Scientist: The target is a lipocalin-like domain-containing protein from Flavobacterium, possibly one domain of it. Its site consists largely of loops and mixes aromatic, aliphatic and polar side chains. The binder is an antibody Fv.

The target sequence is: MVLSLFTFANCKNNQDKILGGTWSIKEIRVNQKNFLPFLYVNTFGFHCEDKSAWFHASYFFESDKLANWEVVENNGIFDSIKIKSKIKIYNDSFKIKITKSTESEQLHLIMESKNVYISAYKIVDDY

The starting design is: VH: EVQLVQSGAEVKKPGESLKISCKGSGYSLTDLHVSWVRQMPGKGLEWMGFIFPSSGKTNYAPSFQGQVTISADKSISTAYLQWSSLKASDTAMYYCARVSENYTPGGYASWGQGTLVTVSS VL: DIQMTQSPSSLSASVGDRVTITCRASQSIDTMVAWYQQKPGKAPKLLIYAADDLESGVPSRFSGSGSGTDFTLTISSLQPEDFATYYCQQLYSLPLTFGQGTKVEIK

Predicted complex (target, then binder):
Amino acid sequence: MVLSLFTFANCKNNQDKILGGTWSIKEIRVNQKNFLPFLYVNTFGFHCEDKSAWFHASYFFESDKLANWEVVENNGIFDSIKIKSKIKIYNDSFKIKITKSTESEQLHLIMESKNVYISAYKIVDDY
Amino acid sequence: EVQLVQSGAEVKKPGESLKISCKGSGYSLTDLHVSWVRQMPGKGLEWMGFIFPSSGKTNYAPSFQGQVTISADKSISTAYLQWSSLKASDTAMYYCARVSENYTPGGYASWGQGTLVTVSS
Amino acid sequence: DIQMTQSPSSLSASVGDRVTITCRASQSIDTMVAWYQQKPGKAPKLLIYAADDLESGVPSRFSGSGSGTDFTLTISSLQPEDFATYYCQQLYSLPLTFGQGTKVEIK
Repeated sequence: MVLSLFTFANCKNNQDKILGGTWSIKEIRVNQKNFLPFLYVNTFGFHCEDKSAWFHASYFFESDKLANWEVVENNGIFDSIKIKSKIKIYNDSFKIKITKSTESEQLHLIMESKNVYISAYKIVDDY
Repeated sequence: EVQLVQSGAEVKKPGESLKISCKGSGYSLTDLHVSWVRQMPGKGLEWMGFIFPSSGKTNYAPSFQGQVTISADKSISTAYLQWSSLKASDTAMYYCARVSENYTPGGYASWGQGTLVTVSS
Repeated sequence: DIQMTQSPSSLSASVGDRVTITCRASQSIDTMVAWYQQKPGKAPKLLIYAADDLESGVPSRFSGSGSGTDFTLTISSLQPEDFATYYCQQLYSLPLTFGQGTKVEIK
């Protein structure tokens, strides 16, 4: 019996563990205008095992279930994420800030590029 | 900048079929939708529906659902509007239009020149 | 479906006049409004997007304002080339409806 062949798909490091999962969008601005009403579903996700990402459709673009992401280190600090997506608003490098509520223990992510601002809370962890 | 070039004017009789085209230039069709807009003689603009050319998925305004077919051929960057059986009330100018590449909620930044369809006995 | 009601349906004005056209949505649509100019025999031209953002190449005499349900297109000093019909459009929810249009005639 080879139980090690069924090792869990897991995140390789702490930053990937923190980002991996499903995020609920509370605020999204594109060029400083509220974009939330255009989204069919206000969630997105990162898979840490294969570094894939998924983004839901809007009225203006189709979903991307095959995007990719990587955390970028700058001077020993992981403060940005590069996303490759067919969806232009997500296909960018984002400065990130992650905080944890002491009251709810819910993770809060701020993602910000030149043209896009996203505020989201994690609702499902990724393993 | 995307240019949209539509097929030429059409003169048809009631009951005939018709397929008009809207060709994008400068790049292949993308994940952005392409819409059709009707303007009856002396009337305003009517949003008919759109297509995502990459998947072929469509959305129609309720008044046009089942009345026309919107389709696309992404290999030639072309969207289509089609009637199986034209009516005199289909006489109108038909425009294709495309949303801004910038993904702002910015409206239709690119328009075809229009295709006049005349349906009369 | 969101209804967009323009007012007035037509107007006549002189060169140099300030012209105001309004559009009212049947429900709140945030700032998800575009304004178009259409001249006879031509395709519509985008003037304003996101309620108040000026499209590239559009003269600065055009401006937009509003949020929620009430939106305004203003031409600060009407020019002879501004004779046209103007349309608002909501982009908040499908179907992406247009207003009925406002015809501006130059005396």

Colleague: Every structure and outcome here is predicted, and none is measured. Numbering runs sequentially along each chain rather than by an antibody scheme. Each variant is compared with the parent sequence, the best design so far.

Scientist: Does heavy p.Asp31Asn with heavy p.Gly56Ser strengthen or weaken the complex?

Colleague: It is predicted to do neither, so the parent sequence stays. Heavy Asp31 only grazes the site, whereas Asn rests against target Glu62 and Lys86 and forms a backbone-to-backbone hydrogen bond with Glu62. Heavy Tyr103 loses its packing with target Phe61 and Ile87, which may offset that gain. Heavy position 56 makes no lasting contact either way.

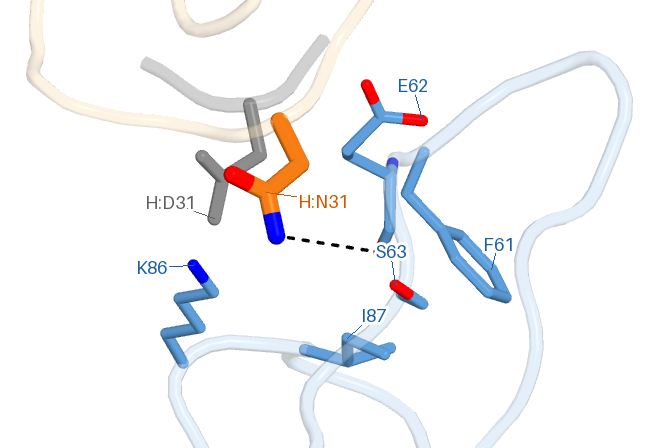
Heavy p.Asp31Asn is shown with the old side chain gray, the new one orange, and target residues including Glu62 and Lys86 blue. These views use one predicted model apiece and draw its polar contacts as dashes; only those that persist from model to model count as bonds in the text.

Scientist: Is the light p.Ala50Pro variant worth pursuing for binding?

Colleague: No, it is predicted to bind far worse. Light Ala50, in CDR-L2, lies against target Lys33. Proline restricts the backbone and might distort this loop, but the variant cannot be placed reliably on the target, so its contacts are unknown.

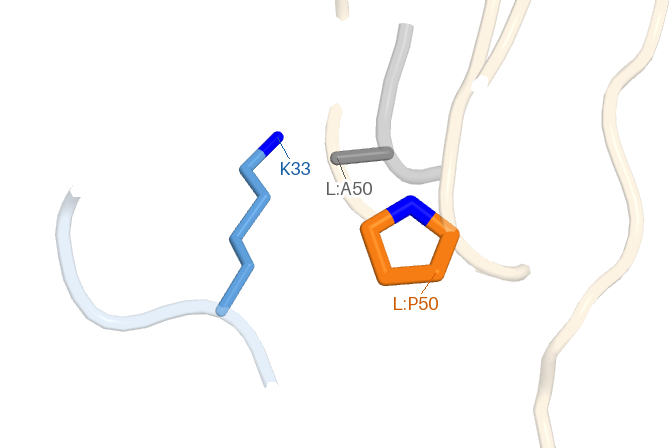
Light p.Ala50Pro is shown with target Lys33.

Scientist: Do heavy p.Tyr103Ser and p.Thr104Tyr together make a better or a worse binder?

Colleague: A better one, as modelled, and both carry forward. In CDR-H3, Ser103 gives up the old tyrosine's contacts with target Phe61, Ile87, Lys88 and Ile89. Heavy Tyr104, replacing a scarcely engaged threonine, takes over Phe61 and Ile89 and makes a backbone hydrogen bond to target Asn31. Heavy Leu32 also reaches target Phe61. The ring may fit better one position along, though neither replacement can be credited alone.

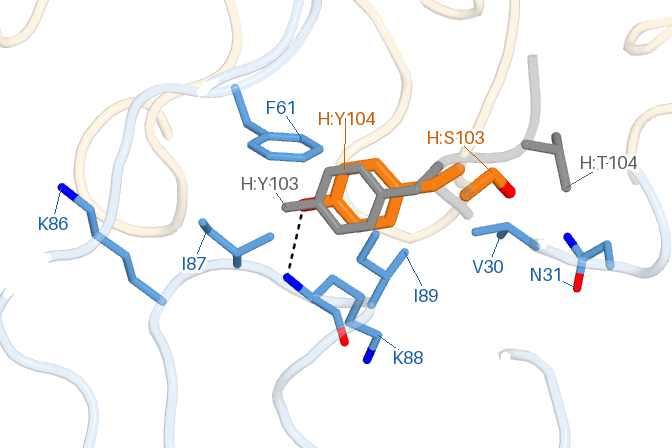
Heavy p.Tyr103Ser and p.Thr104Tyr are shown with target Asn31, Phe61, Lys88 and Ile89.

Scientist: Does heavy p.Ser103Ile give stronger binding than the parent sequence?

Colleague: Yes, stronger binding is predicted, and the replacement is kept. Where serine has no stable contact, isoleucine nestles against target Val30, Lys88, Ile89 and Asn115. Its branched hydrocarbon plausibly suits the two aliphatic residues and the lysine's nonpolar stem. Elsewhere, light Ala50 gains a backbone hydrogen bond to target Lys33, while heavy Ser54 loses its bond to target Glu62.

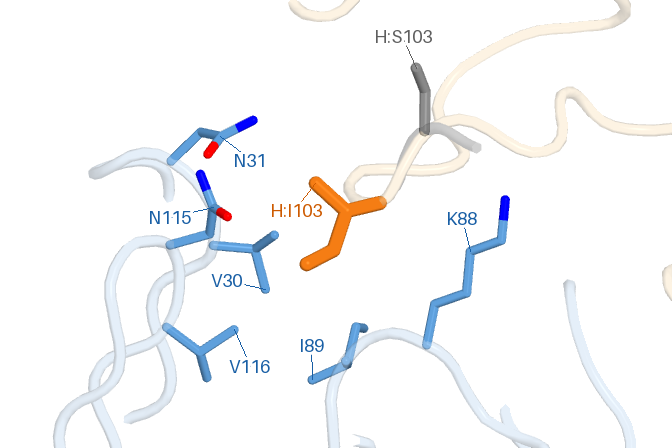
Heavy p.Ser103Ile is shown with target Val30, Lys88, Ile89 and Asn115.

Scientist: What would you anticipate for binding with heavy p.Val99Asp?

Colleague: A predicted decline, so valine stays. Both side chains at this CDR-H3 position meet target Phe60, but shielding a carboxylate from water against a nonpolar ring is probably costly. Despite some gains elsewhere, two backbone hydrogen bonds disappear, from heavy Asp31 to target Glu62 and from heavy His33 to target Phe60.

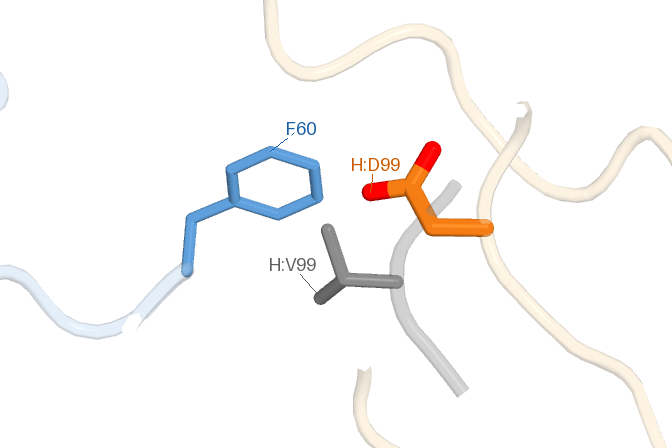
Heavy p.Val99Asp is shown with target Phe60.

Scientist: Does the antibody bind better with heavy p.Asp31Val and p.Ser54Asn?

Colleague: No, computed binding is worse, and both are dropped. Val31 in CDR-H1 keeps the backbone bond to target Glu62 and adds packing with target Phe61, Glu62 and Lys86. Position 54 in CDR-H2 only skims Glu62 either way, and light Met32 loses target Asn34. These contacts don't readily explain the decline.

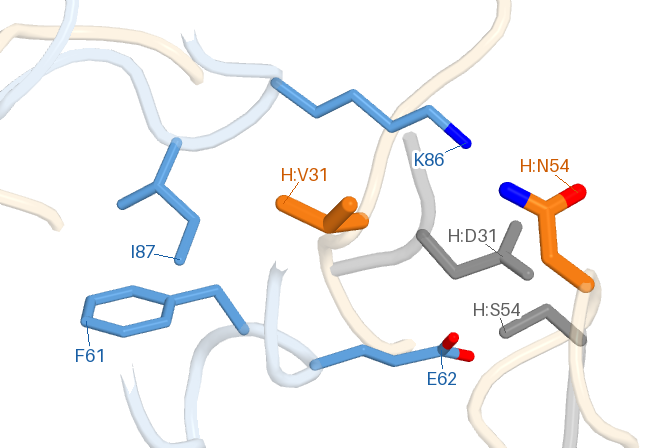
Heavy p.Asp31Val and p.Ser54Asn are shown with target Phe61, Glu62 and Lys86.

Scientist: Does heavy p.Tyr104Arg strengthen or weaken the complex?

Colleague: It is predicted to weaken it greatly, so tyrosine stays. In the current parent sequence, heavy Tyr104 lies against target Val30, Lys33, Phe35 and Phe38 and hydrogen-bonds to the backbone of target Asn34. Arginine loses all of this and merely brushes target Asn31. A flexible, charged chain seems a poor substitute for a ring on this largely hydrophobic patch.

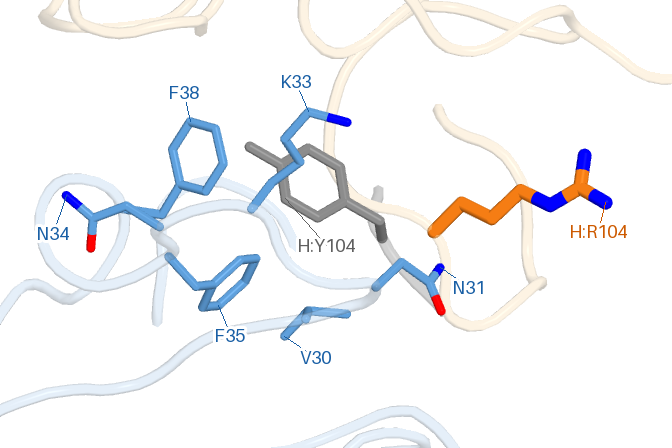
Heavy p.Tyr104Arg is shown with target Val30, Lys33, Asn34, Phe35 and Phe38.

Scientist: Is a variant with heavy p.Asp31Asn and light p.Leu96Phe worth pursuing?

Colleague: Yes, it is expected to bind better and becomes the parent sequence. Heavy Asn31 preserves the backbone bond to target Glu62. In CDR-L3, Phe96 presses against target Tyr59 and Phe60, which leucine hardly reaches. Light Met32 gains target Phe60 and light Tyr92 gains target Phe38, though light Asp30's hydrogen bond to target Asn34 is among the losses. Added aromatic packing is a plausible cause, but the paired replacements leave that unproven.

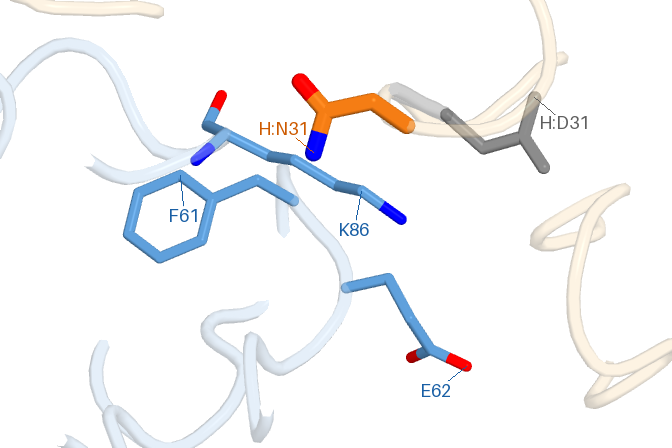
Heavy p.Asp31Asn is shown with target Phe61, Glu62 and Lys86.

Scientist: Does heavy p.Ser54Thr make this a better or a worse binder?

Colleague: Neither; predicted binding stays comparable, and serine is retained. Both small hydroxyl residues make only glancing contact with target Glu62, so the extra methyl group apparently adds little.

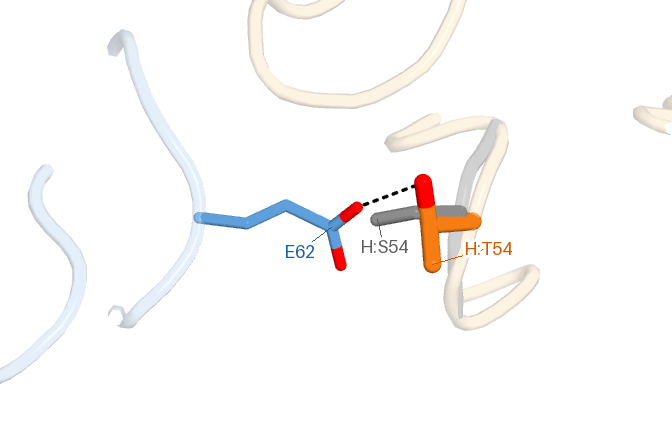
Heavy p.Ser54Thr is shown with target Glu62.

Scientist: Do light p.Leu91Lys and p.Tyr92Lys bring about stronger binding?

Colleague: No, modelled binding weakens sharply, and neither is kept. In CDR-L3, Lys91 still meets target Phe60, while Lys92 keeps target Pro37 but loses Phe38. Heavy Tyr104 also loses its hydrogen bond to target Asn34. Placing charges against this nonpolar surface probably carries a penalty even where contact survives.

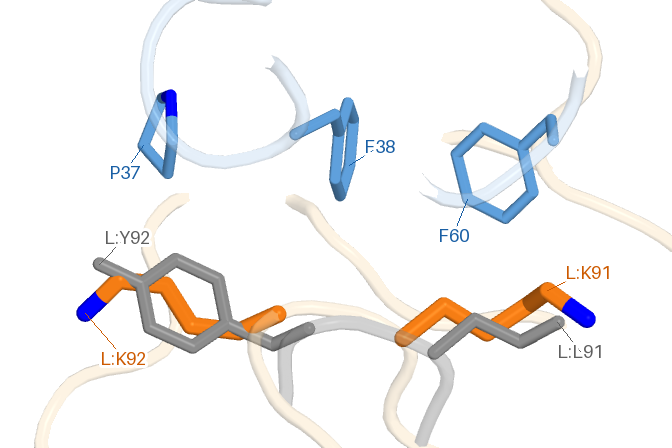
Light p.Leu91Lys and p.Tyr92Lys are shown with target Pro37, Phe38 and Phe60.

Scientist: What outcome would you anticipate from heavy p.Phe52Ser with p.Ser54Arg?

Colleague: A decline in predicted binding, so the parent sequence stands. Phe52 in CDR-H2 spans target Phe60, Phe61 and Glu62, whereas serine reaches only Glu62. Heavy Arg54 adds hydrogen bonds with target Glu62 and Ser63 but brings its positive charge near target Lys86. Lost ring packing, repulsion or both may outweigh the new bonds.

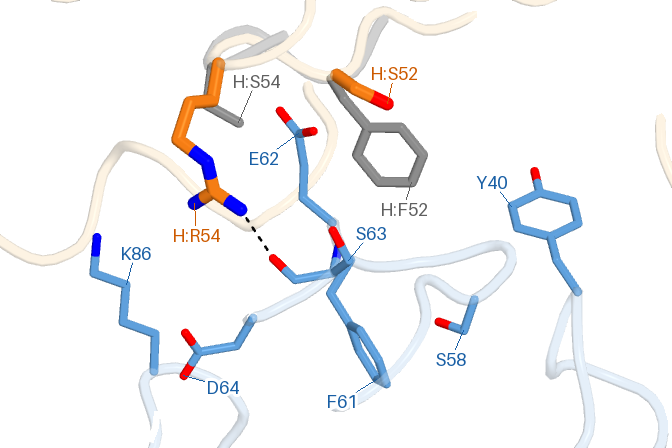
Heavy p.Phe52Ser and p.Ser54Arg are shown with target Phe61, Glu62, Ser63 and Lys86.

Scientist: Does it bind better with heavy p.Phe50Trp and light p.Leu91Pro?

Colleague: No, the prediction is far worse, and both are discarded. Phe50 in CDR-H2 grazes target Tyr40 and Tyr59, and tryptophan grazes only Tyr40. Light Pro91 contacts target Phe60, as leucine does. The contacts don't explain so large a fall; backbone strain from proline or crowding by tryptophan might.

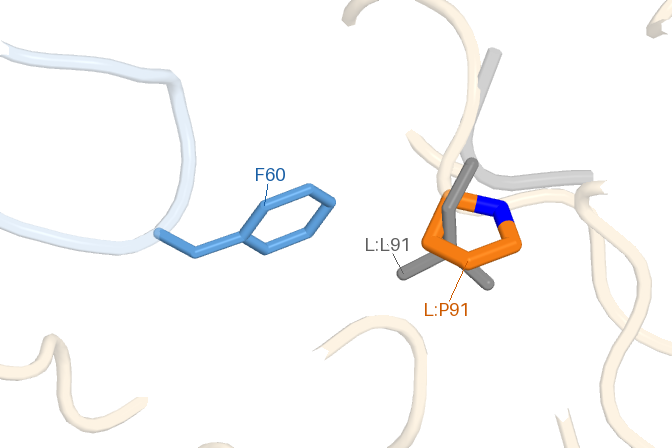
Light p.Leu91Pro is shown with target Phe60.

Scientist: Does light p.Phe96Tyr strengthen or weaken the complex?

Colleague: Neither, by prediction, so phenylalanine stays. Tyrosine keeps target Phe60 but gives up target Tyr59, which heavy Phe52 picks up. Either ring appears acceptable, with no evident benefit from the hydroxyl.

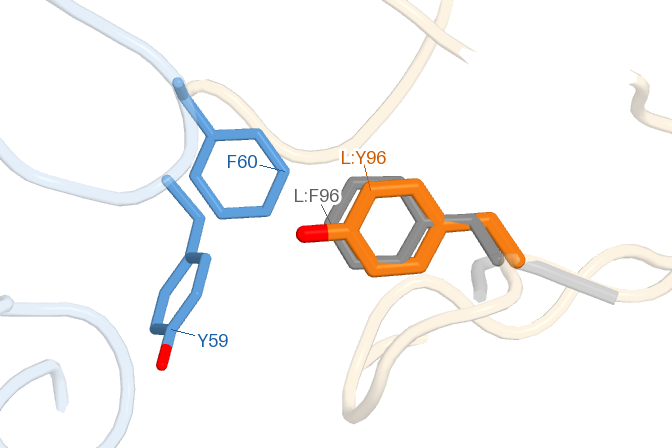
Light p.Phe96Tyr is shown with target Tyr59 and Phe60.

Scientist: Do light p.Asp52Asn and p.Phe96Ser give stronger binding than the parent sequence?

Colleague: No, computed binding is much weaker, and neither carries forward. In CDR-L2, Asp52's salt bridge with target Lys33 becomes a hydrogen bond from neutral asparagine. Light Ser96 loses target Phe60 and scarcely reaches Tyr59. The missing charge pair and the missing ring could each contribute.

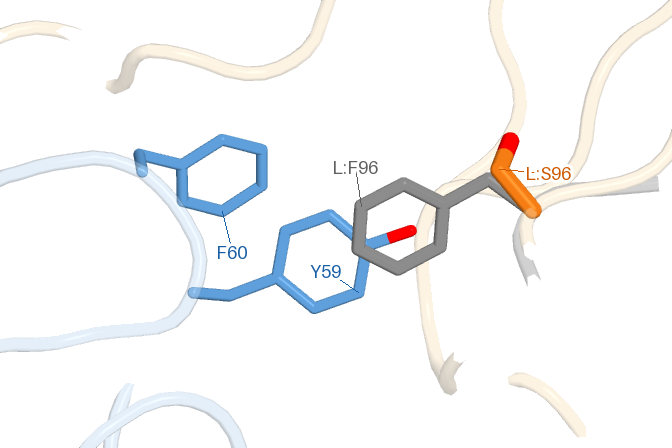
Light p.Phe96Ser is shown with target Tyr59 and Phe60.

Scientist: Is the variant with light p.Tyr92Val and p.Leu94Met worth pursuing?

Colleague: No, it is predicted to bind far worse and is set aside. Light Val92 only brushes target Pro37 and Phe38, where tyrosine lies against both. Met94, also in CDR-L3, keeps target Tyr59 and adds Tyr40, and light Asp30 regains its bond to target Asn34. Losing the ring may outweigh those gains, consistent with the lysine variant, but neither variant isolates light position 92.

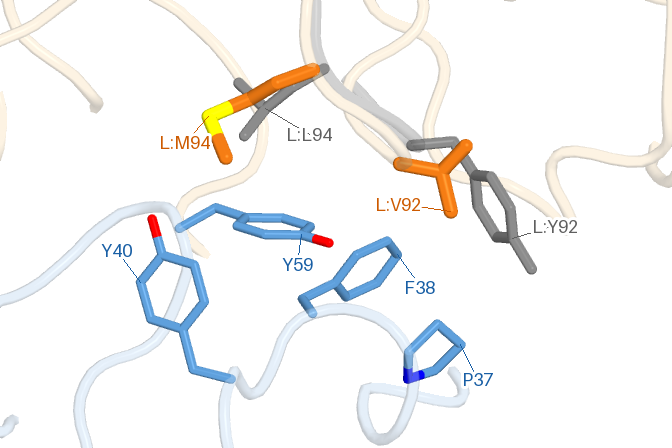
Light p.Tyr92Val and p.Leu94Met are shown with target Pro37, Phe38, Tyr40 and Tyr59.

Scientist: Which design is best overall?

Colleague: The one carrying heavy p.Asp31Asn, p.Tyr103Ile and p.Thr104Tyr with light p.Leu96Phe. It is predicted to bind far better than the starting design, with a confidently modelled interface.

Its sequence is: VH: EVQLVQSGAEVKKPGESLKISCKGSGYSLTNLHVSWVRQMPGKGLEWMGFIFPSSGKTNYAPSFQGQVTISADKSISTAYLQWSSLKASDTAMYYCARVSENIYPGGYASWGQGTLVTVSS VL: DIQMTQSPSSLSASVGDRVTITCRASQSIDTMVAWYQQKPGKAPKLLIYAADDLESGVPSRFSGSGSGTDFTLTISSLQPEDFATYYCQQLYSLPFTFGQGTKVEIK

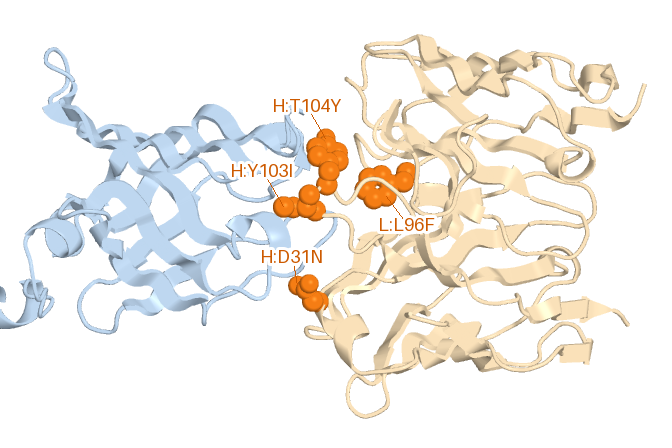
The whole final complex is shown with the target pale blue, the binder pale orange, and side chains that differ from the start as orange spheres.

Scientist: What does this target want from a binder?

Colleague: The predictions favor nonpolar and aromatic cover over target Tyr59, Phe60 and Phe61, supplied by heavy Leu32, His33, Phe52, Val99 and Pro105, light Met32, Leu91 and Leu94, and phenylalanine or tyrosine at light 96. They also favor a branched hydrophobic residue at heavy 103 against target Val30 and Ile89, tyrosine at heavy 104 beside target Phe35, and probably a ring at light 92 over target Pro37 and Phe38.

Around that core, light Asp52 and Asp53 form salt bridges with target Lys33, heavy Asn31 and Ser55 hydrogen-bond to target Glu62, and heavy His33 bonds to the target backbone. Heavy 54 accepts serine or threonine.

The predictions disfavor aspartate at heavy 99, arginine at heavy 104 and proline at light 50. Paired replacements also caution, less specifically, against lysine or proline at light 91 and against removing the rings at heavy 52 or light 92 and 96. Extra contacts alone do not ensure better predicted binding.